The target is holo-[acyl-carrier-protein] synthase from Bacillota.

Target sequence: MNGSVGMDLAEISRIRKAMENPRFLLEFFTESERAYITARHTPEQSAAGAWAAKEAFSKAVGTGVRGWSLREVEVLHDPLGQPVLRLHGRAAQQFSDYAFSLSISHTDTMAAAVVLAEKQGGK

Starting nanobody, numbered sequentially along the chain: QVQLVESGGGLVQPGGSLRLSCAASRSTFDFYAVGWYRQAPGKERESVASHRLLSPPTYADSVKGRFTISRDNAKNTVYLQMNSLKPEDTAVYYCTTRSGRSPGPSWGQGTQVTVSS

Backbone model:
Amino acid sequence: MNGSVGMDLAEISRIRKAMENPRFLLEFFTESERAYITARHTPEQSAAGAWAAKEAFSKAVGTGVRGWSLREVEVLHDPLGQPVLRLHGRAAQQFSDYAFSLSISHTDTMAAAVVLAEKQGGK
Amino acid sequence: QVQLVESGGGLVQPGGSLRLSCAASRSTFDFYAVGWYRQAPGKERESVASHRLLSPPTYADSVKGRFTISRDNAKNTVYLQMNSLKPEDTAVYYCTTRSGRSPGPSWGQGTQVTVSS
């Protein structure tokens, strides 16, 4: 496998506390992400997974959050309920030659996310 | 645009303490990351302390155990507590922030810290 891997762990209790201020979801998540998160039985668990995914993405690309913002890396779900990444804005432009794979898992206290970033094309 | 104003610098003797403040023009809760950098004469700007939202702070090895970054969201202020200061800590200290919507950091104008006898 020719790729860079990033991983992150998010404490669900810390996400729950951050969500007490509605600016947290507004600042870091798109309308589509917020709609999904708030419709879940356990919104803080879904938010923690998405947060961990955005952080794992920044680690996988190796640049950190530079030249783009976390809202530009969306965590969406396909028809089977699997999490997928969608980039837009500057992130889409900067990483246009990449393919990404995402997996999210939870316990009662932690969300974990792993992102594989594979640079395509341009060779 | 976020405006950042640093204060609290000055002249201090070795072993002394200073607390730097960085007043922000908007809520510090919106910041994905806050940090302090420093630049000594003739040297490149280096990271001193960084604090990403929902993560533990990180520090340069040269300041671990002596410096502490913190935020006060009620006052829209980021702090750097500097203890056990050494002459090699002499530099201009810059506050930096990133929001969840901004592609890059915002910087303050800097505050001078001089550690000398």

All structures and binding outcomes here are computed predictions, and none comes from an experiment.

## Mutant 1: Tyr32→Phe

Introduced into the starting binder, which is the first reference, Tyr32→Phe is a predicted setback for binding. Tyr32, in CDR1, lies against the target's Phe28, Trp51, Glu55, Val65 and Leu70 and forms a hydrogen bond with Glu55. Phenylalanine keeps the ring but lacks the hydroxyl, which probably gives that acid a polar partner in greasy surroundings. The mutant cannot be placed reliably on the target, so its contacts are unknown.

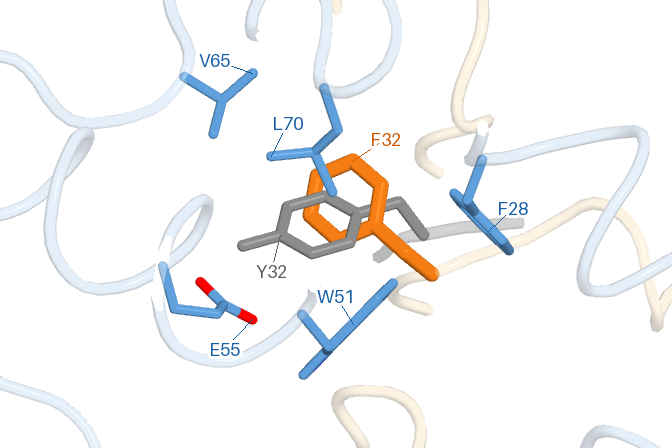
Tyr32→Phe beside the target's Phe28, Trp51, Glu55, Val65 and Leu70, with the old side chain in gray, the new one in orange and target residues in blue. Only one of the repeated predictions is pictured each time, with dashes for its possible hydrogen bonds; a bond that most other predictions lack is treated as absent in the text.

## Mutant 2: Phe29→Met

The predicted effect of Phe29→Met on binding is negligible. In the reference, this CDR1 ring rests on the target's Ala18, Asn21 and Phe24, whereas methionine keeps only Asn21. Giving up the other contacts costs little, which suggests that the ring is not an anchor. Phe29 stays.

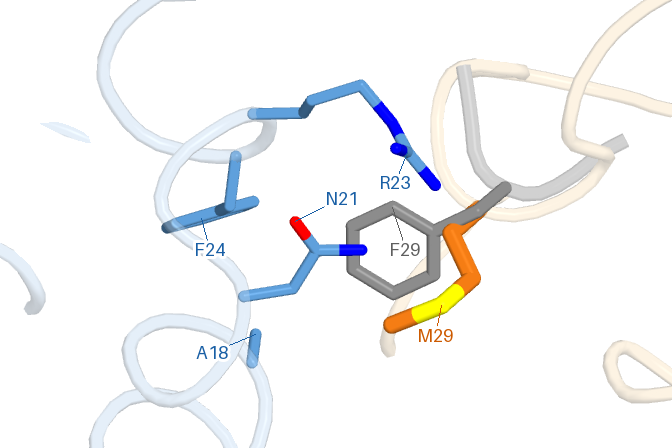
Phe29→Met with the target's Ala18, Asn21, Arg23 and Phe24.

## Mutant 3: Gly100→Trp

Modelling Gly100→Trp suggests far poorer binding to the target. Gly100, in CDR3, hydrogen-bonds through its backbone to the target's Glu27 and Ser69. With tryptophan there, no dependable binding arrangement emerges. Glycine likely lets the loop come close to the surface, leaving no room for a bulky indole. The swap is dropped.

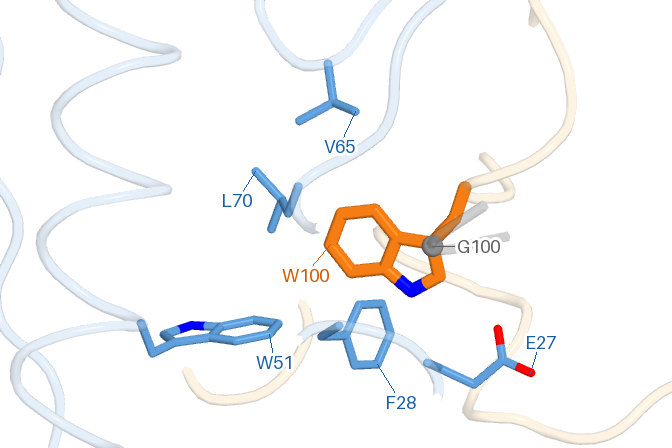
Gly100→Trp with the target's Glu27, Phe28, Trp51, Val65 and Leu70.

## Mutant 4: Arg101→Ser

In a word, the prediction for Arg101→Ser is worse. This CDR3 arginine forms a salt bridge with the target's Glu27 and a hydrogen bond to the backbone of Leu26. It also lies against the target's Arg71, despite their shared charge. Serine is short and neutral, and the mutant's placement is uncertain. The arginine's reach and charge appear to outweigh any repulsion, and it stays.

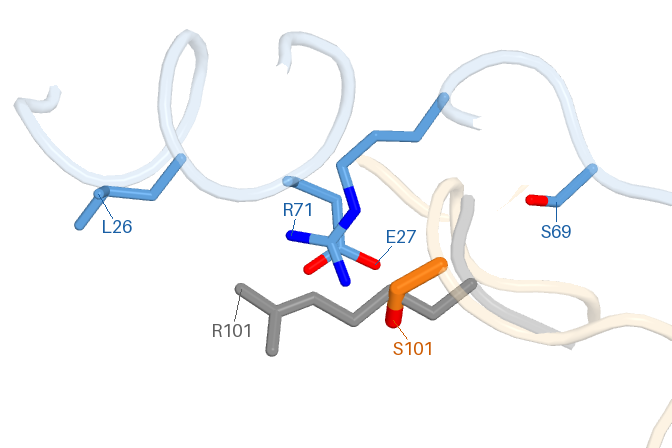
Arg101→Ser with the target's Leu26, Glu27, Ser69 and Arg71.

## Mutant 5: Leu54→Phe

In this binder, Leu54→Phe is a predicted improvement for binding. Leu54, in CDR2, touches a largely hydrophobic helical patch made of the target's Arg14, Ile15, Phe24 and Trp51. Phenylalanine keeps all of these, reaches Ala18 and adds a hydrogen bond from its backbone to Arg14. The larger, flat side chain seems to fill the patch more completely.

CDR3 also gains backbone hydrogen bonds, from Gly100 to the target's Leu70 and Arg71 and from Arg101 to its Ser69, so the benefit may not be purely local. This mutant becomes the reference.

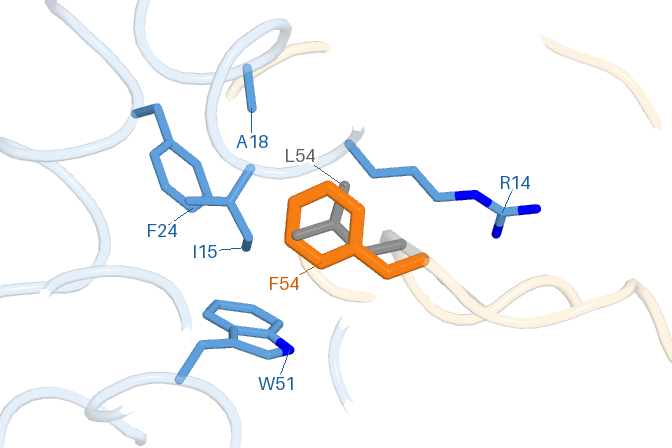
Leu54→Phe with the target's Arg14, Ile15, Ala18, Phe24 and Trp51.

## Mutant 6: Leu53→Phe and Phe54→Leu

The predicted effect of Leu53→Phe with Phe54→Leu is unfavorable. Together they move the CDR2 ring back by one position. Leu53 sits against the target's Phe24, Phe28 and Trp51, and Phe53 trades Phe28 for Ala18. Leu54 retains Arg14 and Trp51 but gives up Ile15, Ala18 and Phe24.

CDR1 changes too: Phe31 now meets the target's Arg23, Phe24 and Phe28, while Arg26 loses a salt bridge to its Glu27. The order of ring and leucine seems to matter, though this mutant cannot divide the cost between the swaps. Neither is kept.

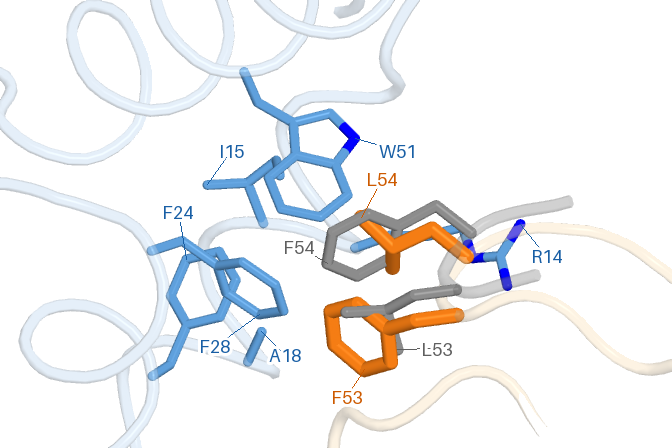
Leu53→Phe and Phe54→Leu with the target's Arg14, Ile15, Ala18, Phe24, Phe28 and Trp51.

## Mutant 7: Asp30→Phe

Modelling Asp30→Phe suggests better binding to the target. Asp30, in CDR1, forms a salt bridge with the target's Arg23 but also sits close to the negative Glu27. Phenylalanine spreads across Asn21, Arg23, Phe24, Glu27 and Phe28. It probably helps by covering aromatic surface and removing the repulsion between acids.

The gain comes despite losing that salt bridge, along with the links from binder Arg26 to target Glu27, binder Phe29 to target Asn21 and binder Gly100 to target Leu70. The new reference carries Phe30 and Phe54.

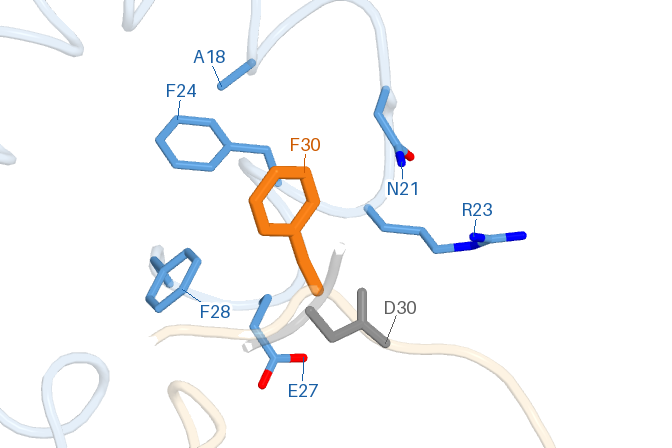
Asp30→Phe with the target's Ala18, Asn21, Arg23, Phe24, Glu27 and Phe28.

## Mutant 8: Phe30→Trp and Ser102→Leu

Summed up in a word, Phe30→Trp with Ser102→Leu is predicted to be worse. Trp30 touches the same target residues as Phe30. In CDR3, Leu102 only grazes the target's Trp68 and Ser69, as serine does. The extra bulk finds no new partners, but the contacts do not explain the loss, and either swap could be responsible. Both are dropped.

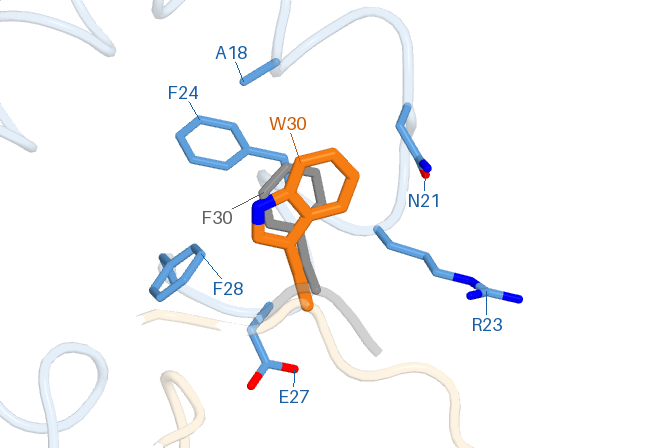
Phe30→Trp with the target's Ala18, Asn21, Arg23, Phe24, Glu27 and Phe28.

## Mutant 9: Pro103→Asn

Introduced into the reference, Pro103→Asn is an expected setback for binding. Both residues make a backbone-to-backbone hydrogen bond with the target's Gly67 and rest on Gly67, Trp68 and Arg90. Elsewhere in CDR3, Ser99 gains a hydrogen bond to the target's Glu27, and Arg101 loses its bond to Ser69. Since the local contacts survive, proline's value may lie in stiffening the loop. Pro103 stays.

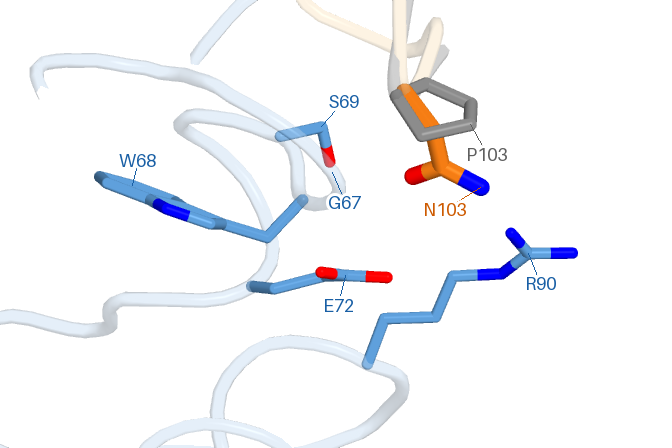
Pro103→Asn with the target's Gly67, Trp68, Ser69, Glu72 and Arg90.

## Mutant 10: Leu53→Phe

The predicted effect of Leu53→Phe alone is strongly unfavorable. As in mutant 6, the ring keeps the target's Phe24 and Trp51 and picks up Ala18, but loses Phe28. Here Phe54 is still in place, so the cost can be assigned to position 53. Leucine's branched tip seems to fit among the target's aromatic rings in a way that a flat ring cannot, and it is retained.

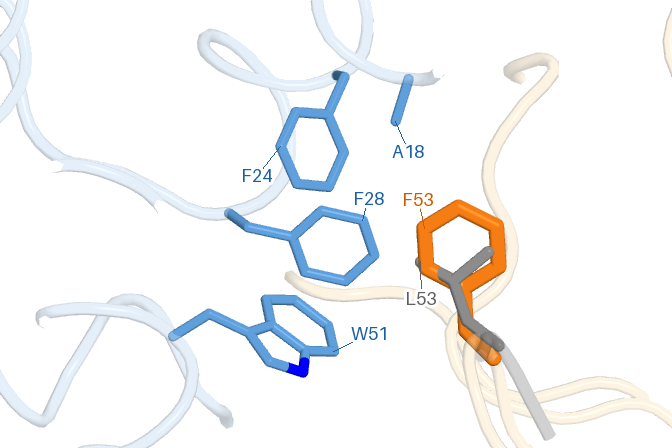
Leu53→Phe with the target's Ala18, Phe24, Phe28 and Trp51.

## Mutant 11: Thr28→Asp

Modelling Thr28→Asp suggests essentially unchanged binding to the target. Thr28, in CDR1, leans on the target's Arg23 and hydrogen-bonds to it. Aspartate could in principle pair with that arginine, yet it only brushes Arg23 and Glu27, whose opposite charges may offset each other.

In CDR3, Ser99 gains a hydrogen bond to the target's Glu27. Arg101 loses its bonds to Leu26 and Ser69 but also escapes the like charge of Arg71. With no net gain, Thr28 stays.

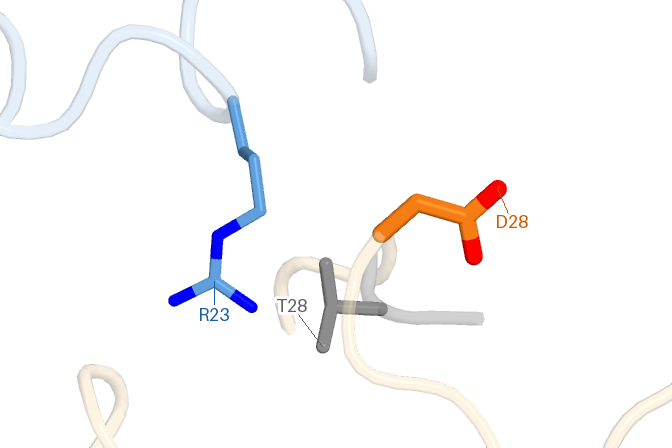
Thr28→Asp with the target's Arg23.

## Mutant 12: Arg98→Lys and Gly104→Glu

In a word, the prediction for Arg98→Lys with Gly104→Glu is better. Both positions are in CDR3. Arg98 rests on the target's Val65 and hydrogen-bonds to the backbones of Val65 and Trp68 in a surface loop. Lysine keeps the packing and the bond to Trp68.

Gly104 has no lasting contact with the target, whereas Glu104 forms a salt bridge with its Arg90. That new charge pair is a plausible source of the gain, but neither swap is tested alone. Both pass into the reference.

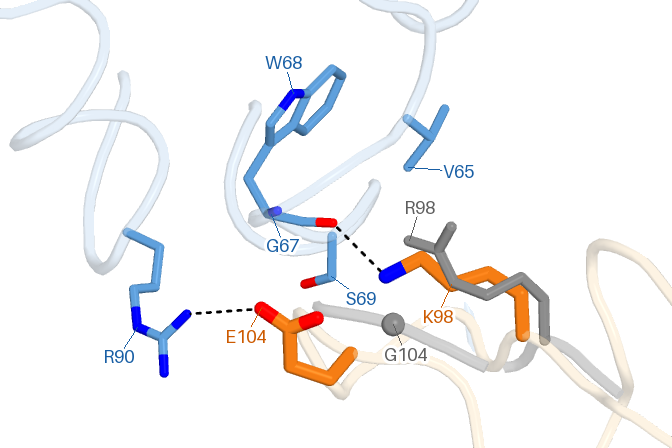
Arg98→Lys and Gly104→Glu with the target's Val65, Gly67, Trp68, Ser69 and Arg90.

## Mutant 13: Leu53→Ile and Gly100→Asn

In this binder, Leu53→Ile with Gly100→Asn is a large predicted setback for binding. Isoleucine branches closer to the backbone than leucine, and it keeps only the target's Trp51, losing Phe24 and Phe28. Asn100 presses against the target's Glu27, Phe28, Ser69 and Leu70 and adds hydrogen bonds to the backbones of Glu27 and Leu70, but glycine's bond to Arg71 disappears.

Nearby, Arg101 loses its bonds to the target's Leu26 and Ser69, and Pro103 leaves Trp68. Poorer filling at 53 and crowding at 100 could both contribute. Neither swap is kept.

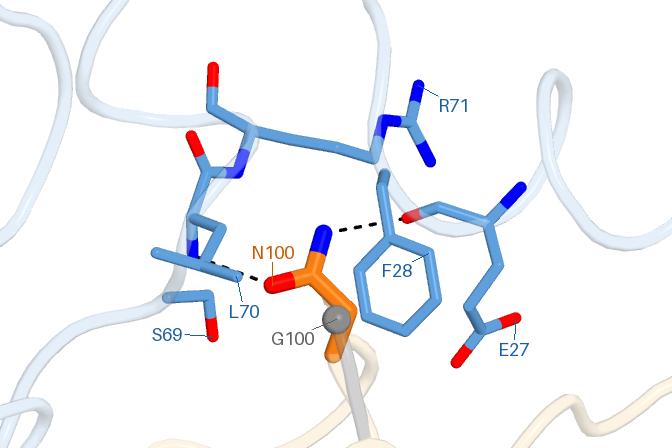
Gly100→Asn with the target's Glu27, Phe28, Ser69, Leu70 and Arg71.

## Mutant 14: Phe29→Glu and Ser102→Glu

The computed effect of Phe29→Glu with Ser102→Glu is about nil. In the current reference, Phe29 only skims the target's Arg23 and Glu27, and Glu29 instead hydrogen-bonds to Asn21. Glu102 stays as loosely involved with Trp68 and Ser69 as serine.

The binder's Arg26 regains its salt bridge with the target's Glu27, while Phe30 loses Glu27 and Phe28, and Leu53 loses Phe24. The polar gains may balance the lost packing. The reference stands.

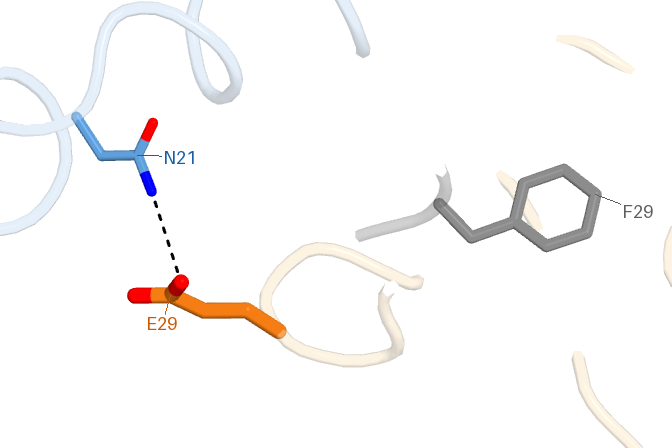
Phe29→Glu with the target's Asn21, the old binder laid onto the new pose.

## Mutant 15: Phe29→Glu and Ser55→Gly

Modelling Phe29→Glu with Ser55→Gly suggests much the same binding to the target. Glu29 again hydrogen-bonds to the target's Asn21. Position 55, in CDR2, makes only slight contact with the target's Arg14, whether it holds serine or glycine. The binder's Arg26 comes near the like-charged Arg23 of the target, and Phe30 slips off Glu27. Both swapped positions appear peripheral, and neither change is kept.

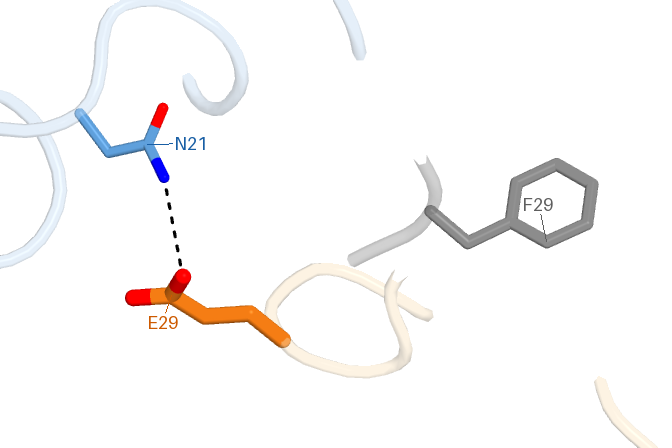
The target's Asn21 beside Phe29→Glu, with the old binder superimposed on the new pose.

## Mutant 16: Leu53→Pro

Put briefly, Leu53→Pro is predicted to be far worse. Proline keeps the target's Trp51 but loses Phe24 and Phe28, and the binder shifts on the surface. Phe30 leaves the target's Asn21, Arg23 and Phe24, Phe31 moves onto Asn21 and Arg23, and the binder's Arg26 approaches the positive Arg23.

Proline is shorter than leucine and may also distort CDR2. Every replacement tried at 53 loses contact with the target's Phe28, which suggests that reaching this ring is part of leucine's value. Leu53 stays.

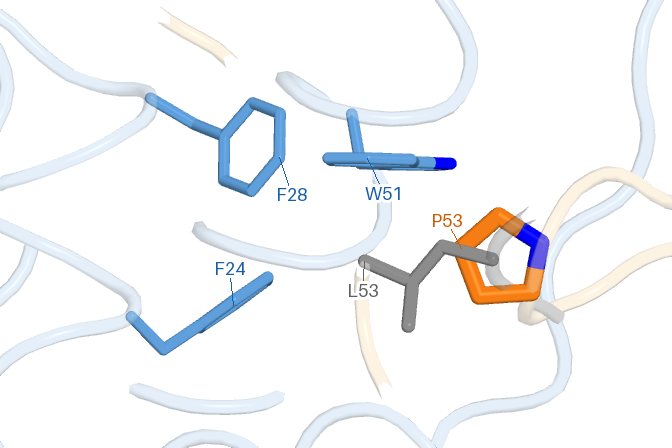
Leu53→Pro with the target's Phe24, Phe28 and Trp51.

## Mutant 17: Ser102→Glu

Introduced alone, Ser102→Glu is a neutral change for predicted binding. Like serine, glutamate hardly meets the target's Trp68 and Ser69, and it forms no salt bridge. This agrees with mutant 14 and suggests a side chain that faces mostly solvent. The reference is unchanged.

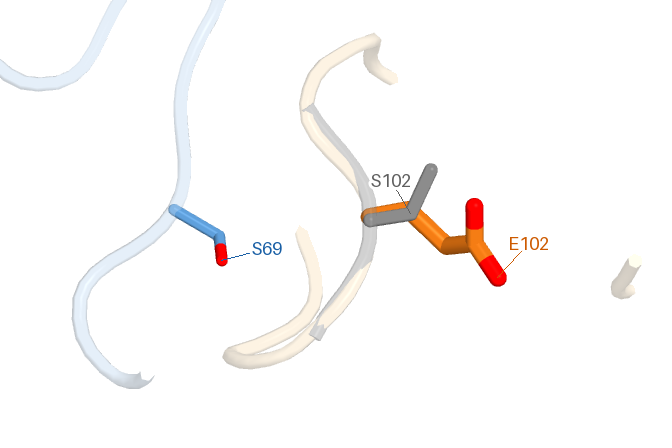
Ser102→Glu with the target's Ser69.

## The best design

The best design is mutant 12, which carries Asp30→Phe, Leu54→Phe, Arg98→Lys and Gly104→Glu. Its predicted binding is far better than that of the starting nanobody, and its interface is modelled with confidence.

Final sequence: QVQLVESGGGLVQPGGSLRLSCAASRSTFFFYAVGWYRQAPGKERESVASHRLFSPPTYADSVKGRFTISRDNAKNTVYLQMNSLKPEDTAVYYCTTKSGRSPEPSWGQGTQVTVSS

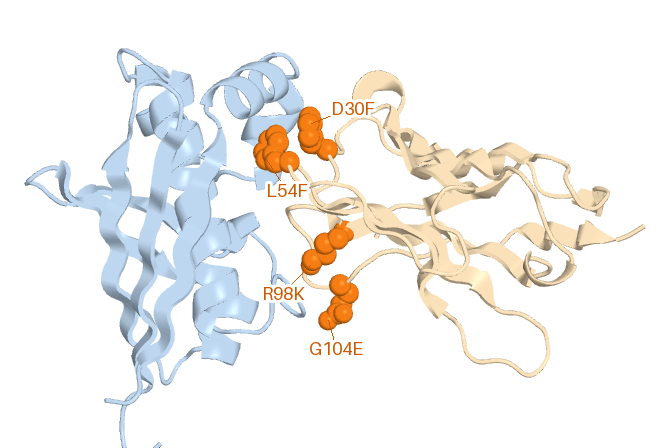
The whole final complex, with the target in pale blue, the binder in pale orange and the side chains that differ from the start as orange spheres.

## What this target wants

The predictions favor well-fitted hydrophobic side chains over the target's Phe24, Phe28 and Trp51. On the binder, that means phenylalanine at 30 and 54 with leucine at 53. At 30, a ring is preferred even to an acid that makes a salt bridge. Tyr32 needs its hydroxyl, apparently for the target's Glu55, which also pairs with the binder's unvaried Arg52.

In CDR3, the predictions favor glycine at 100 for close backbone contact, arginine at 101 for the target's Glu27, and proline at 103 against its Gly67 loop. Lys98 and Glu104 are favored as a pair, with the lysine bonding to the target's Trp68 backbone and the glutamate meeting its Arg90.

Binder positions 28, 29, 55 and 102 accept some swaps without a predicted gain, although Leu102 combined with Trp30 fares worse. The changes to avoid are replacing Leu53, adding bulk at 100, and removing the hydroxyl at 32, the long positive side chain at 101 or the proline at 103.